Interviewer: The target is a Dabb family protein from Brachymonas: MIKHIVIWSLHNPADAPRMKELLESCRHCVPGIITLEVGLRSDGLEANADIVLYSVFEDKAALDAYQDHPDHMAVKAKVKPMCSSRTVLDYAA

The starting binder is a nanobody, numbered sequentially along its chain: QVQLVESGGGLVQAGGSLRLSCAASGSISRIKIMGWYRQAPGKQRELVAAILSDGEILYADSVKGRFTLSRDNAKNTVYLQMNSLKPEDTAVYYCNVDIGRDYWGQGTQVTVSS

Backbone model:
């Protein structure tokens, strides 16, 4: 399995709910997505970033199909100007 | 590595038209997104128009019906035809090419005088 973990900071934190909706719209865009979860800041919990994608794919081919899918590309185009930083860690587990 | 050549910006009166072009060259075997973003002074950069790998074109609501994006696949070039320009369209326009990683042009100024 491939874990695909992405953490963003946003220029405007008020964009986080919209970005979450956009990211979640890709939940079923390709076969082989096991988990796709988007987390936001929670009151009373520490955060130095604004939004996290936690996703799990059957294999690298599923991850690549997701990243190349037109629906994912549309989401990427829309969220791109919202983000001030992006950190990614993909790993096999 | 990818090189972007932007052209077509300038000064135009309200109601006028401009056509921007952006040509991508270099190691560009798989373009997934190609299009235009803009940033006005003191504002966040925003999507203007983009064409996806499947041919779908996205437009910002503020430009629908006035701007038209087209692509010449043989030349890896996109064109943004901007009609009925308004002072609110004044911004630096940036070409964006995404092949899995982002490449940005240096930007071209569009100024629409009232």
């Amino acid at each position: 399995m491939i874990k695909h973990i992405v953490i963003w900071s946003l220029h405007n934190p008020a964009d986080a709910p919209r970005m979450k909706e956009l990211l979640e719209s890709c939940r079923h865009c390709v076969p082989g997505i096991i988990t796709l979860e988007v987390g936001l800041r929670s009151d009373g919990l520490e955060a130095n970033a604004d939004i996290v994608l936690y996703s799990v794919f059957e294999d690298k081919a599923a991850l690549d199909a997701y990243q190349d899918h037109p629906d994912h590309m549309a989401v990427k185009a829309k969220v791109k100007p919202m983000c001030s930083s992006r950190t990614v860690l993909d790993y096999a587990a | 590595q990818v090189q972007l050549v932007e052209s077509g910006g300038g000064l135009v009166q309200a109601g006028g038209s401009l056509r921007l072009s952006c040509a991508a060259s270099g190691s560009i075997s798989r373009i997934k997104i190609m299009g235009w973003y803009r940033q006005a002074p003191g504002k966040q950069r925003e999507l203007v128009a983009a064409i996806l790998s499947d041919g779908e074109i996205l437009y910002a609501d503020s430009v629908k019906g006035r701007f038209t994006l087209s692509r010449d696949n043989a030349k890896n070039t996109v064109y943004l035809q901007m009609n009925s320009l308004k002072p609110e369209d004044t911004a630096v326009y940036y070409c964006n090419v995404d092949i899995g990683r982002d490449y940005w042009g240096q930007g071209t100024q569009v100024t629409v005088s009232s």

Where do they meet?

Designer: Mainly along a helical stretch of the target, from Pro70 to Pro81, which faces the binder's three CDR loops and some framework. Every structure here is computed, and every verdict on binding is a prediction from a modeled interface. Each mutant is compared with the reference, the best design so far.

Interviewer: In the binder's CDR1, Ile33 rests against the target's Met73, Lys76 and Ala77. Is binding preserved with Ile33Val?

Designer: Yes, essentially preserved, by prediction. Valine keeps only Met73, while the binder's Leu52 picks up the target's Pro70, which may compensate. A tie leaves the reference unchanged.

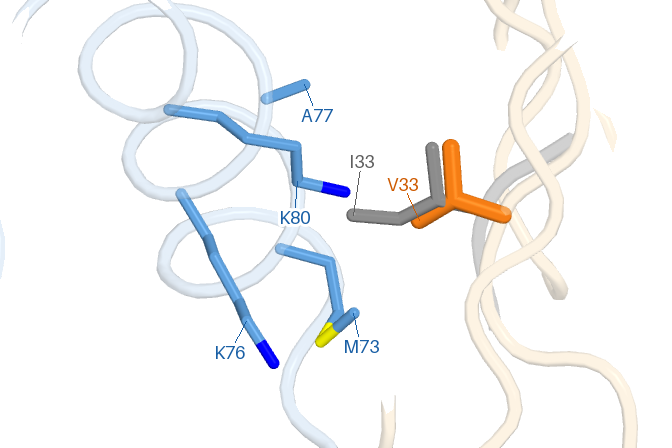
Ile33Val, with the old side chain gray, the new one orange, and target Met73, Lys76, Ala77 and Lys80 blue. The close-ups each come from a single predicted structure, whose polar contacts are dashed; the discussion ignores those that don't recur across predictions.

Interviewer: Its neighbor Lys32 also lies against Met73. Does Lys32Tyr retain less affinity?

Designer: Yes, it is predicted to retain less. Tyrosine still touches Met73, so the contacts don't explain the drop. Losing the positive charge or the flexibility may matter.

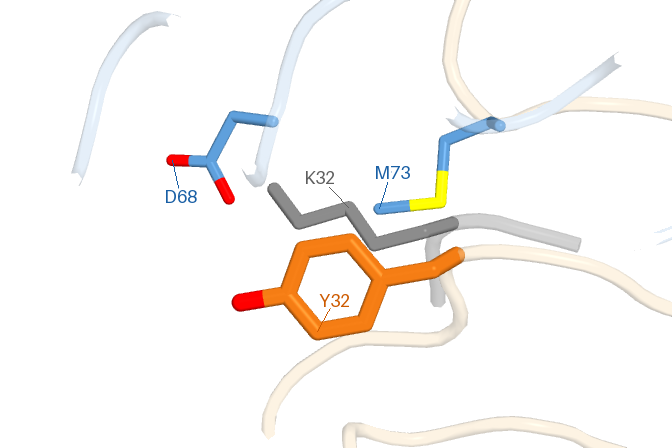
Lys32Tyr with target Asp68 and Met73.

Interviewer: Gly100, in CDR3, just grazes the target's Lys76. Is Gly100Asn worse at binding?

Designer: No, it is modeled as equivalent. Asparagine makes no lasting contact with the target, so that light touch seems dispensable.

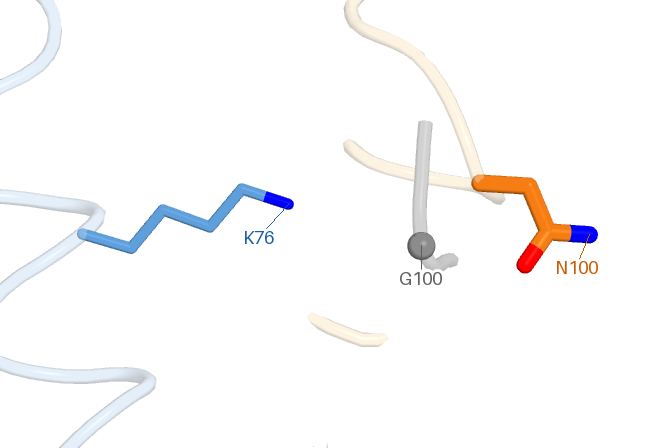
Gly100Asn with target Lys76.

Interviewer: Is binding preserved when the same glycine changes in Gly100Ala?

Designer: No, predicted binding is reduced. Alanine finds no stable contact either, and the binder's Ile33 loses Ala77. Glycine and asparagine adopt unusual backbone angles more readily than alanine, so loop shape may be the issue.

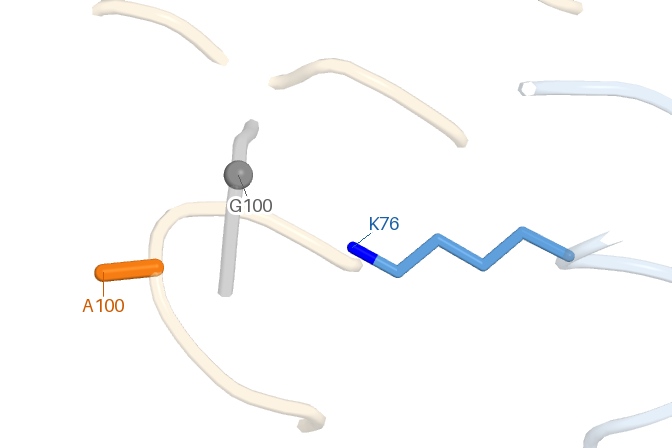
Gly100Ala with target Lys76.

Interviewer: Asp102, also in CDR3, lies against the target's Lys80 and forms a salt bridge with it. Does Asp102Ser retain less affinity?

Designer: No, computed affinity is about the same. Serine hydrogen-bonds to Lys80, the binder's Asn96 settles against that lysine, and the Gly100 backbone hydrogen-bonds to Lys76. Together these probably cover for the lost charge pair.

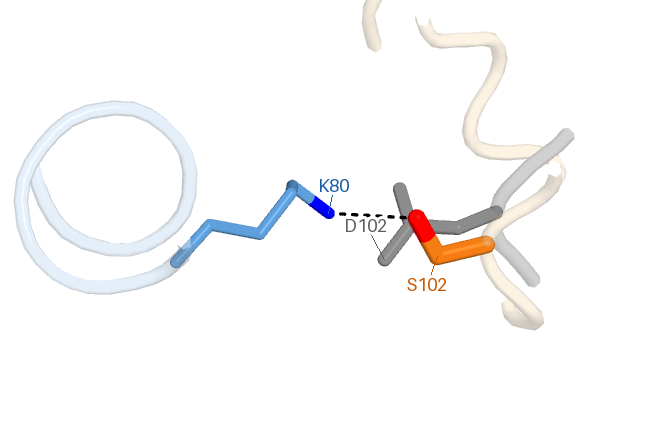
Asp102Ser with target Lys80.

Interviewer: Asp98, in the same loop, has salt bridges to both Lys76 and Lys80. Is Asp98Leu worse at binding?

Designer: Yes, far worse in the prediction, with no reliable placement on the target. Leucine cannot pair with either lysine, and would likely put a greasy group between two positive charges.

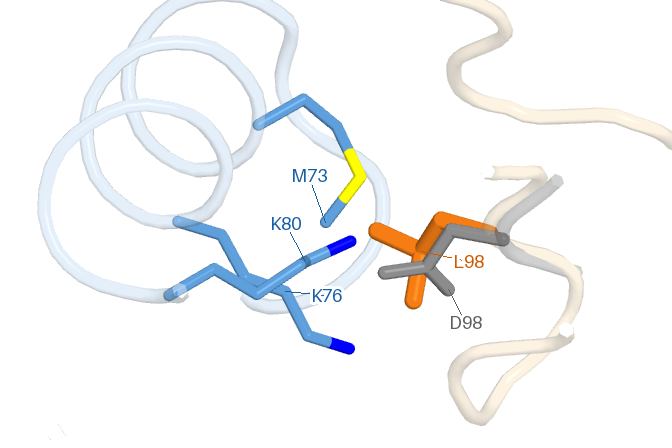
Asp98Leu laid onto the earlier design's pose, with target Met73, Lys76 and Lys80.

Interviewer: Back to Lys32 and its contact with Met73. Is binding preserved with Lys32Arg?

Designer: Yes, it is expected to be essentially preserved. Arginine keeps Met73 and adds a salt bridge to the target's Asp68, but also comes close to the positive Lys76. Attraction and repulsion may cancel.

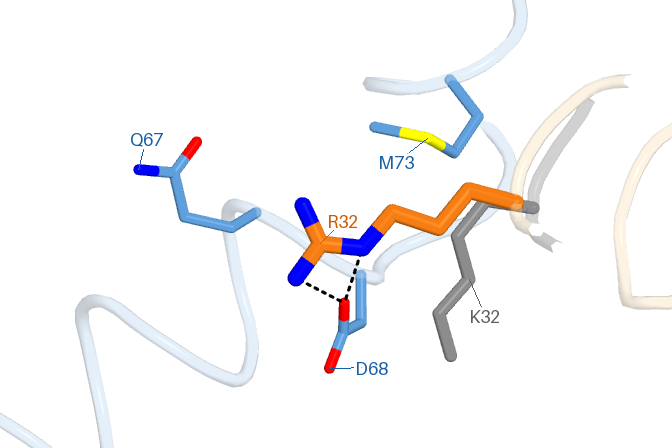
Lys32Arg with target Gln67, Asp68 and Met73.

Interviewer: In CDR2, Leu58 covers the target's Ala74. Does Leu58Asp retain less affinity?

Designer: Yes, predicted affinity falls. Aspartate only brushes Ala74 and Lys78. A short, charged side chain is probably a poor cover for alanine's methyl group.

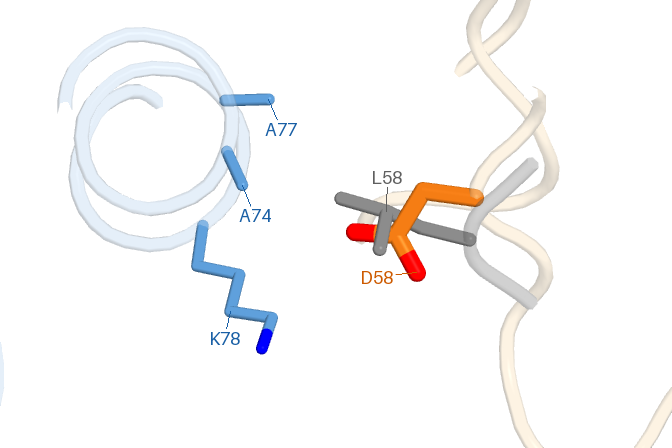
Leu58Asp with target Ala74, Ala77 and Lys78.

Interviewer: Returning to Asp98 and its two lysines, is Asp98Ser worse at binding?

Designer: Yes, it is computed to be much worse, and its position on the target is uncertain. Serine is small and polar, so leucine's bulk was evidently not the whole problem. The missing negative charge is the likelier cause.

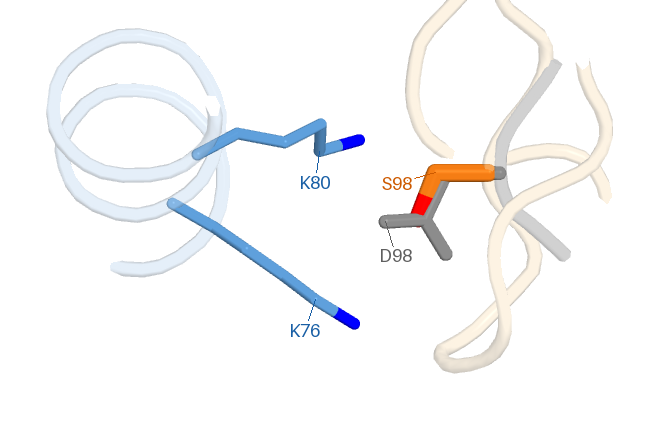
Asp98Ser laid onto the earlier design's pose, with target Lys76 and Lys80.

Interviewer: Asn96, in CDR3, hydrogen-bonds to Lys80. Is binding preserved with Asn96Asp?

Designer: No, it is sharply reduced in the model. The aspartate does form a salt bridge with Lys80, so that contact doesn't explain the result. The binder's Asp98 and Asp102 already pair with this lysine, and another acid may crowd too much negative charge together.

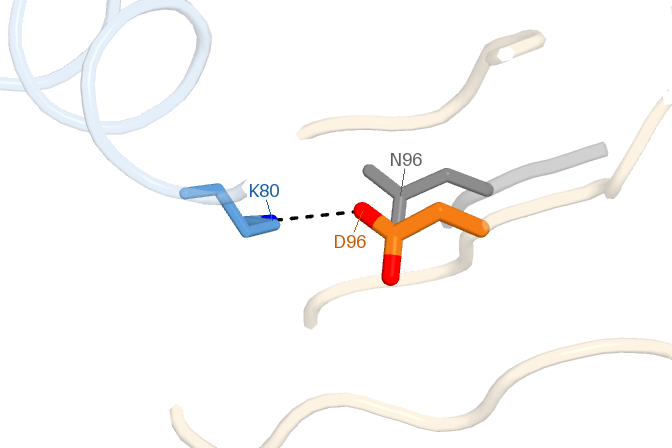
Asn96Asp with target Lys80.

Interviewer: Leu52, in CDR2, sits on the target's Met73 and Ala74. Does Leu52Phe retain less affinity?

Designer: Yes, it is expected to retain less. Phenylalanine keeps both contacts, but the binder's Lys32 loses Met73 and Ile33 loses Ala77. The larger ring may nudge CDR1 away from the helix.

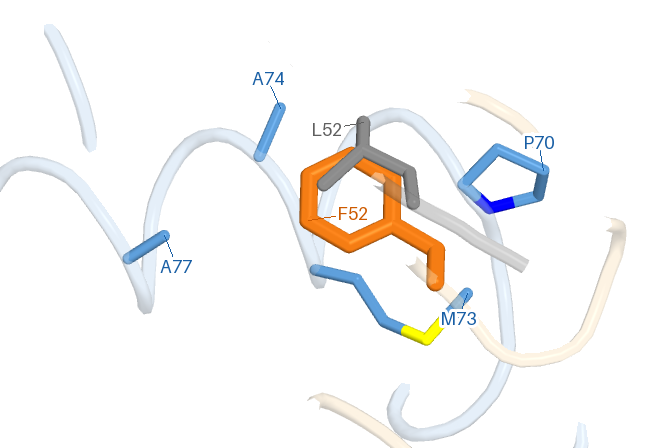
Leu52Phe with target Pro70, Met73, Ala74 and Ala77.

Interviewer: Is Asp98Pro, again replacing the partner of Lys76 and Lys80, worse at binding?

Designer: Yes, far worse by prediction, with no dependable bound arrangement. Proline may distort the backbone, but it also shares the lack of charge with leucine and serine, which points again to the salt bridges.

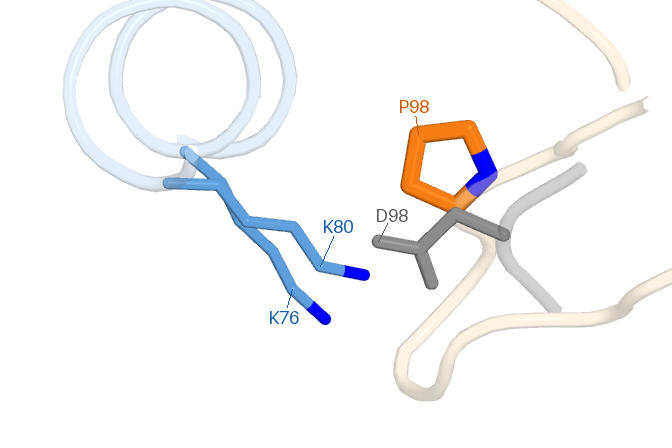
Asp98Pro with target Lys76 and Lys80.

Interviewer: And Leu58, on Ala74: is binding preserved with Leu58Arg?

Designer: No, predicted binding drops steeply, and the complex cannot be placed with confidence. Repulsion from the target's nearby Lys78 is possible. Since aspartate also lost ground, this spot seems to prefer a nonpolar side chain to either charge.

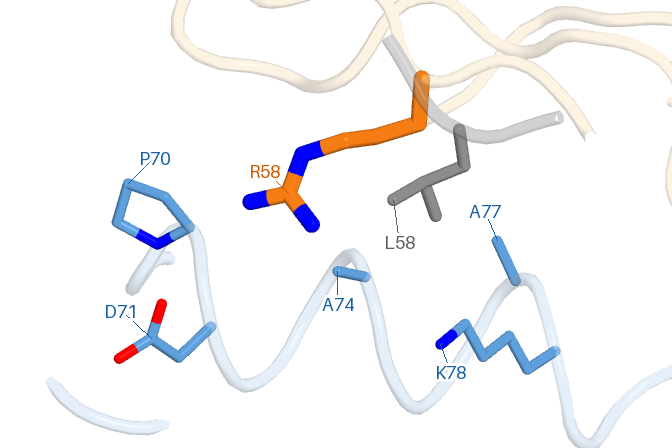
Leu58Arg with target Pro70, Asp71, Ala74, Ala77 and Lys78.

Interviewer: Glu56, in CDR2, has no consistent contact with the target. Does Glu56Arg retain less affinity?

Designer: No, it is predicted to hold more. Arginine forms a salt bridge with the target's Asp71, so the charge reversal probably turns an unhelpful acid into a complementary partner. This mutant becomes the reference.

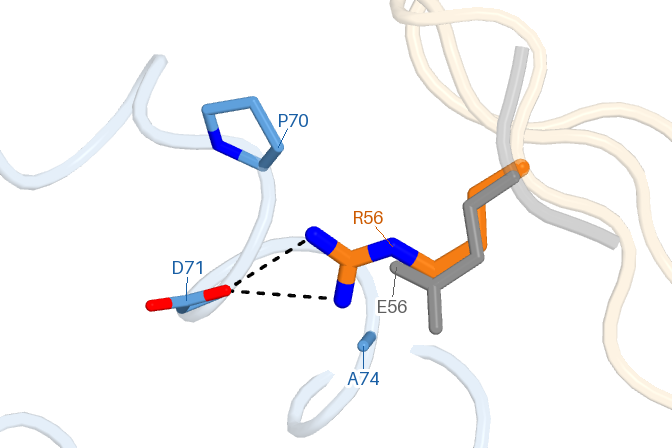
Glu56Arg with target Pro70, Asp71 and Ala74.

Interviewer: With Arg56 in place, Asn96Tyr replaces the asparagine that hydrogen-bonds to Lys80. Is it worse at binding?

Designer: No, it is computed to be equivalent. Tyrosine lies against Lys80 instead. The binder's Asp98 loses its bridge to Lys80, while Asp102 gains one to Lys76, so both lysines still have acidic partners. That may explain the tie. Asn96 stays.

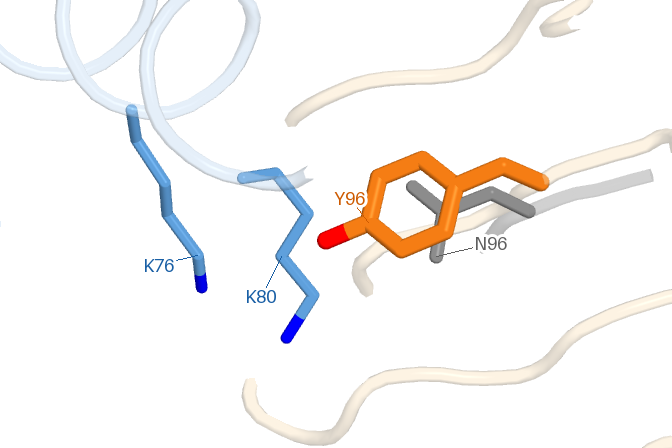
Asn96Tyr with target Lys76 and Lys80.

Interviewer: Arg56 now pairs with Asp71. Is binding preserved with Arg56Leu?

Designer: No, modeled binding is reduced. Leucine has no persistent target contact, and a new hydrogen bond from the binder's Gln44 to the backbone of the target's Pro81 doesn't make up the difference. This suggests arginine contributes through its salt bridge, beyond simply displacing glutamate.

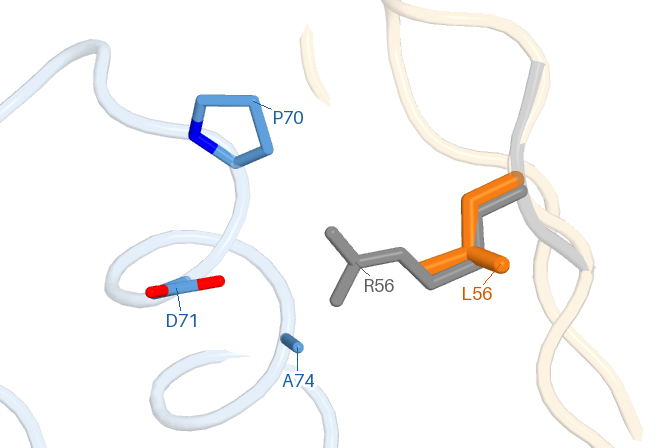
Arg56Leu with target Pro70, Asp71 and Ala74.

Interviewer: Back to Leu52, on Met73 and Ala74. Does Leu52Asp retain less affinity?

Designer: Yes, much less, by prediction. Aspartate merely skims Pro70. The binder's Ile33 loses Lys76 and Ala77, and Asp54 loses Pro70, although Leu47 gains Ala77. A charge on this nonpolar patch seems to unsettle the surrounding interface.

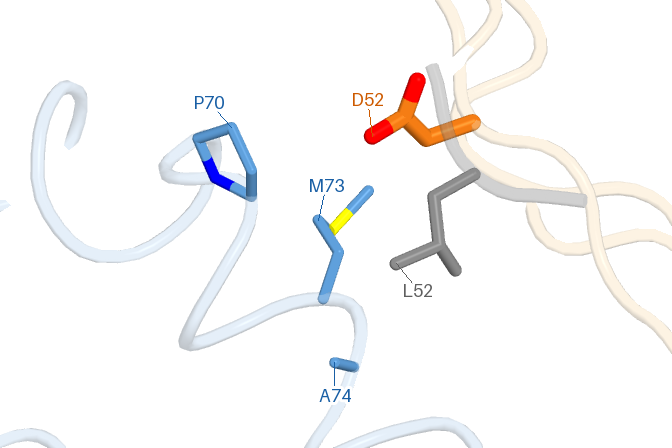
Leu52Asp with target Pro70, Met73 and Ala74.

Interviewer: Is Leu52Ile, at that same spot, worse at binding?

Designer: No, it is predicted to be better. Isoleucine keeps Met73 and Ala74 and adds Pro70, while the binder's Leu47 meets the target's Lys78. With the same size as leucine but earlier branching, it probably fits the helix more closely. It becomes the reference.

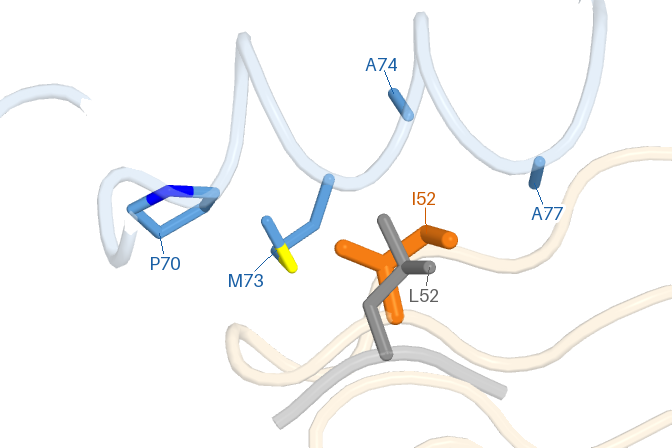
Leu52Ile with target Pro70, Met73, Ala74 and Ala77.

Interviewer: Which design is best overall?

Designer: The one carrying Glu56Arg and Leu52Ile. It is predicted to bind far better than the start, with a confidently modeled interface: QVQLVESGGGLVQAGGSLRLSCAASGSISRIKIMGWYRQAPGKQRELVAAIISDGRILYADSVKGRFTLSRDNAKNTVYLQMNSLKPEDTAVYYCNVDIGRDYWGQGTQVTVSS

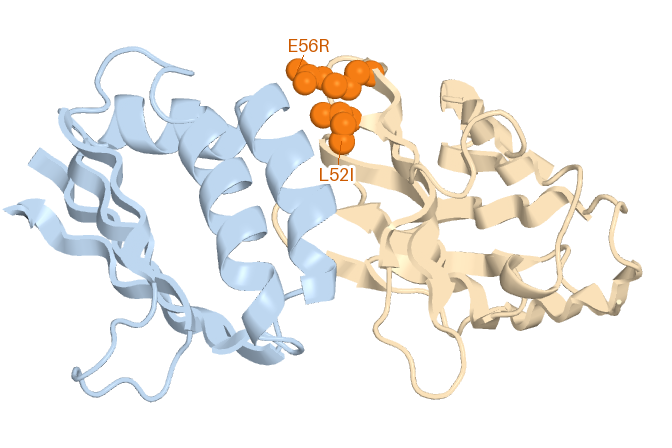
The whole final complex, with the target pale blue, the binder pale orange, and the side chains that differ from the start as orange spheres.

Interviewer: So what does this target want from a binder?

Designer: The predictions favor nonpolar cover over the target's Pro70, Met73, Ala74 and Ala77, with matched charges around it. On the binder, that means isoleucine at 52, leucine at 58, and isoleucine or valine at 33.

They also favor aspartate at 98 for the target's Lys76 and Lys80, arginine at 56 for Asp71, and lysine or arginine at 32 near Asp68. Position 102 accepts aspartate or serine, and 96 accepts the neutral asparagine or tyrosine. The framework contributes in the model too, with Tyr37 at the target's Ala77 and Pro81, and Trp104 at Lys80, though neither is varied here.

The predictions argue against removing the acid at 98, adding one at 96 or 52, or placing either charge at 58. They also disfavor tyrosine at 32, phenylalanine at 52 and alanine at 100. A new salt bridge is no guarantee of a predicted gain: here it helps with Asp71, which had no partner, but not with the already well-paired Lys80.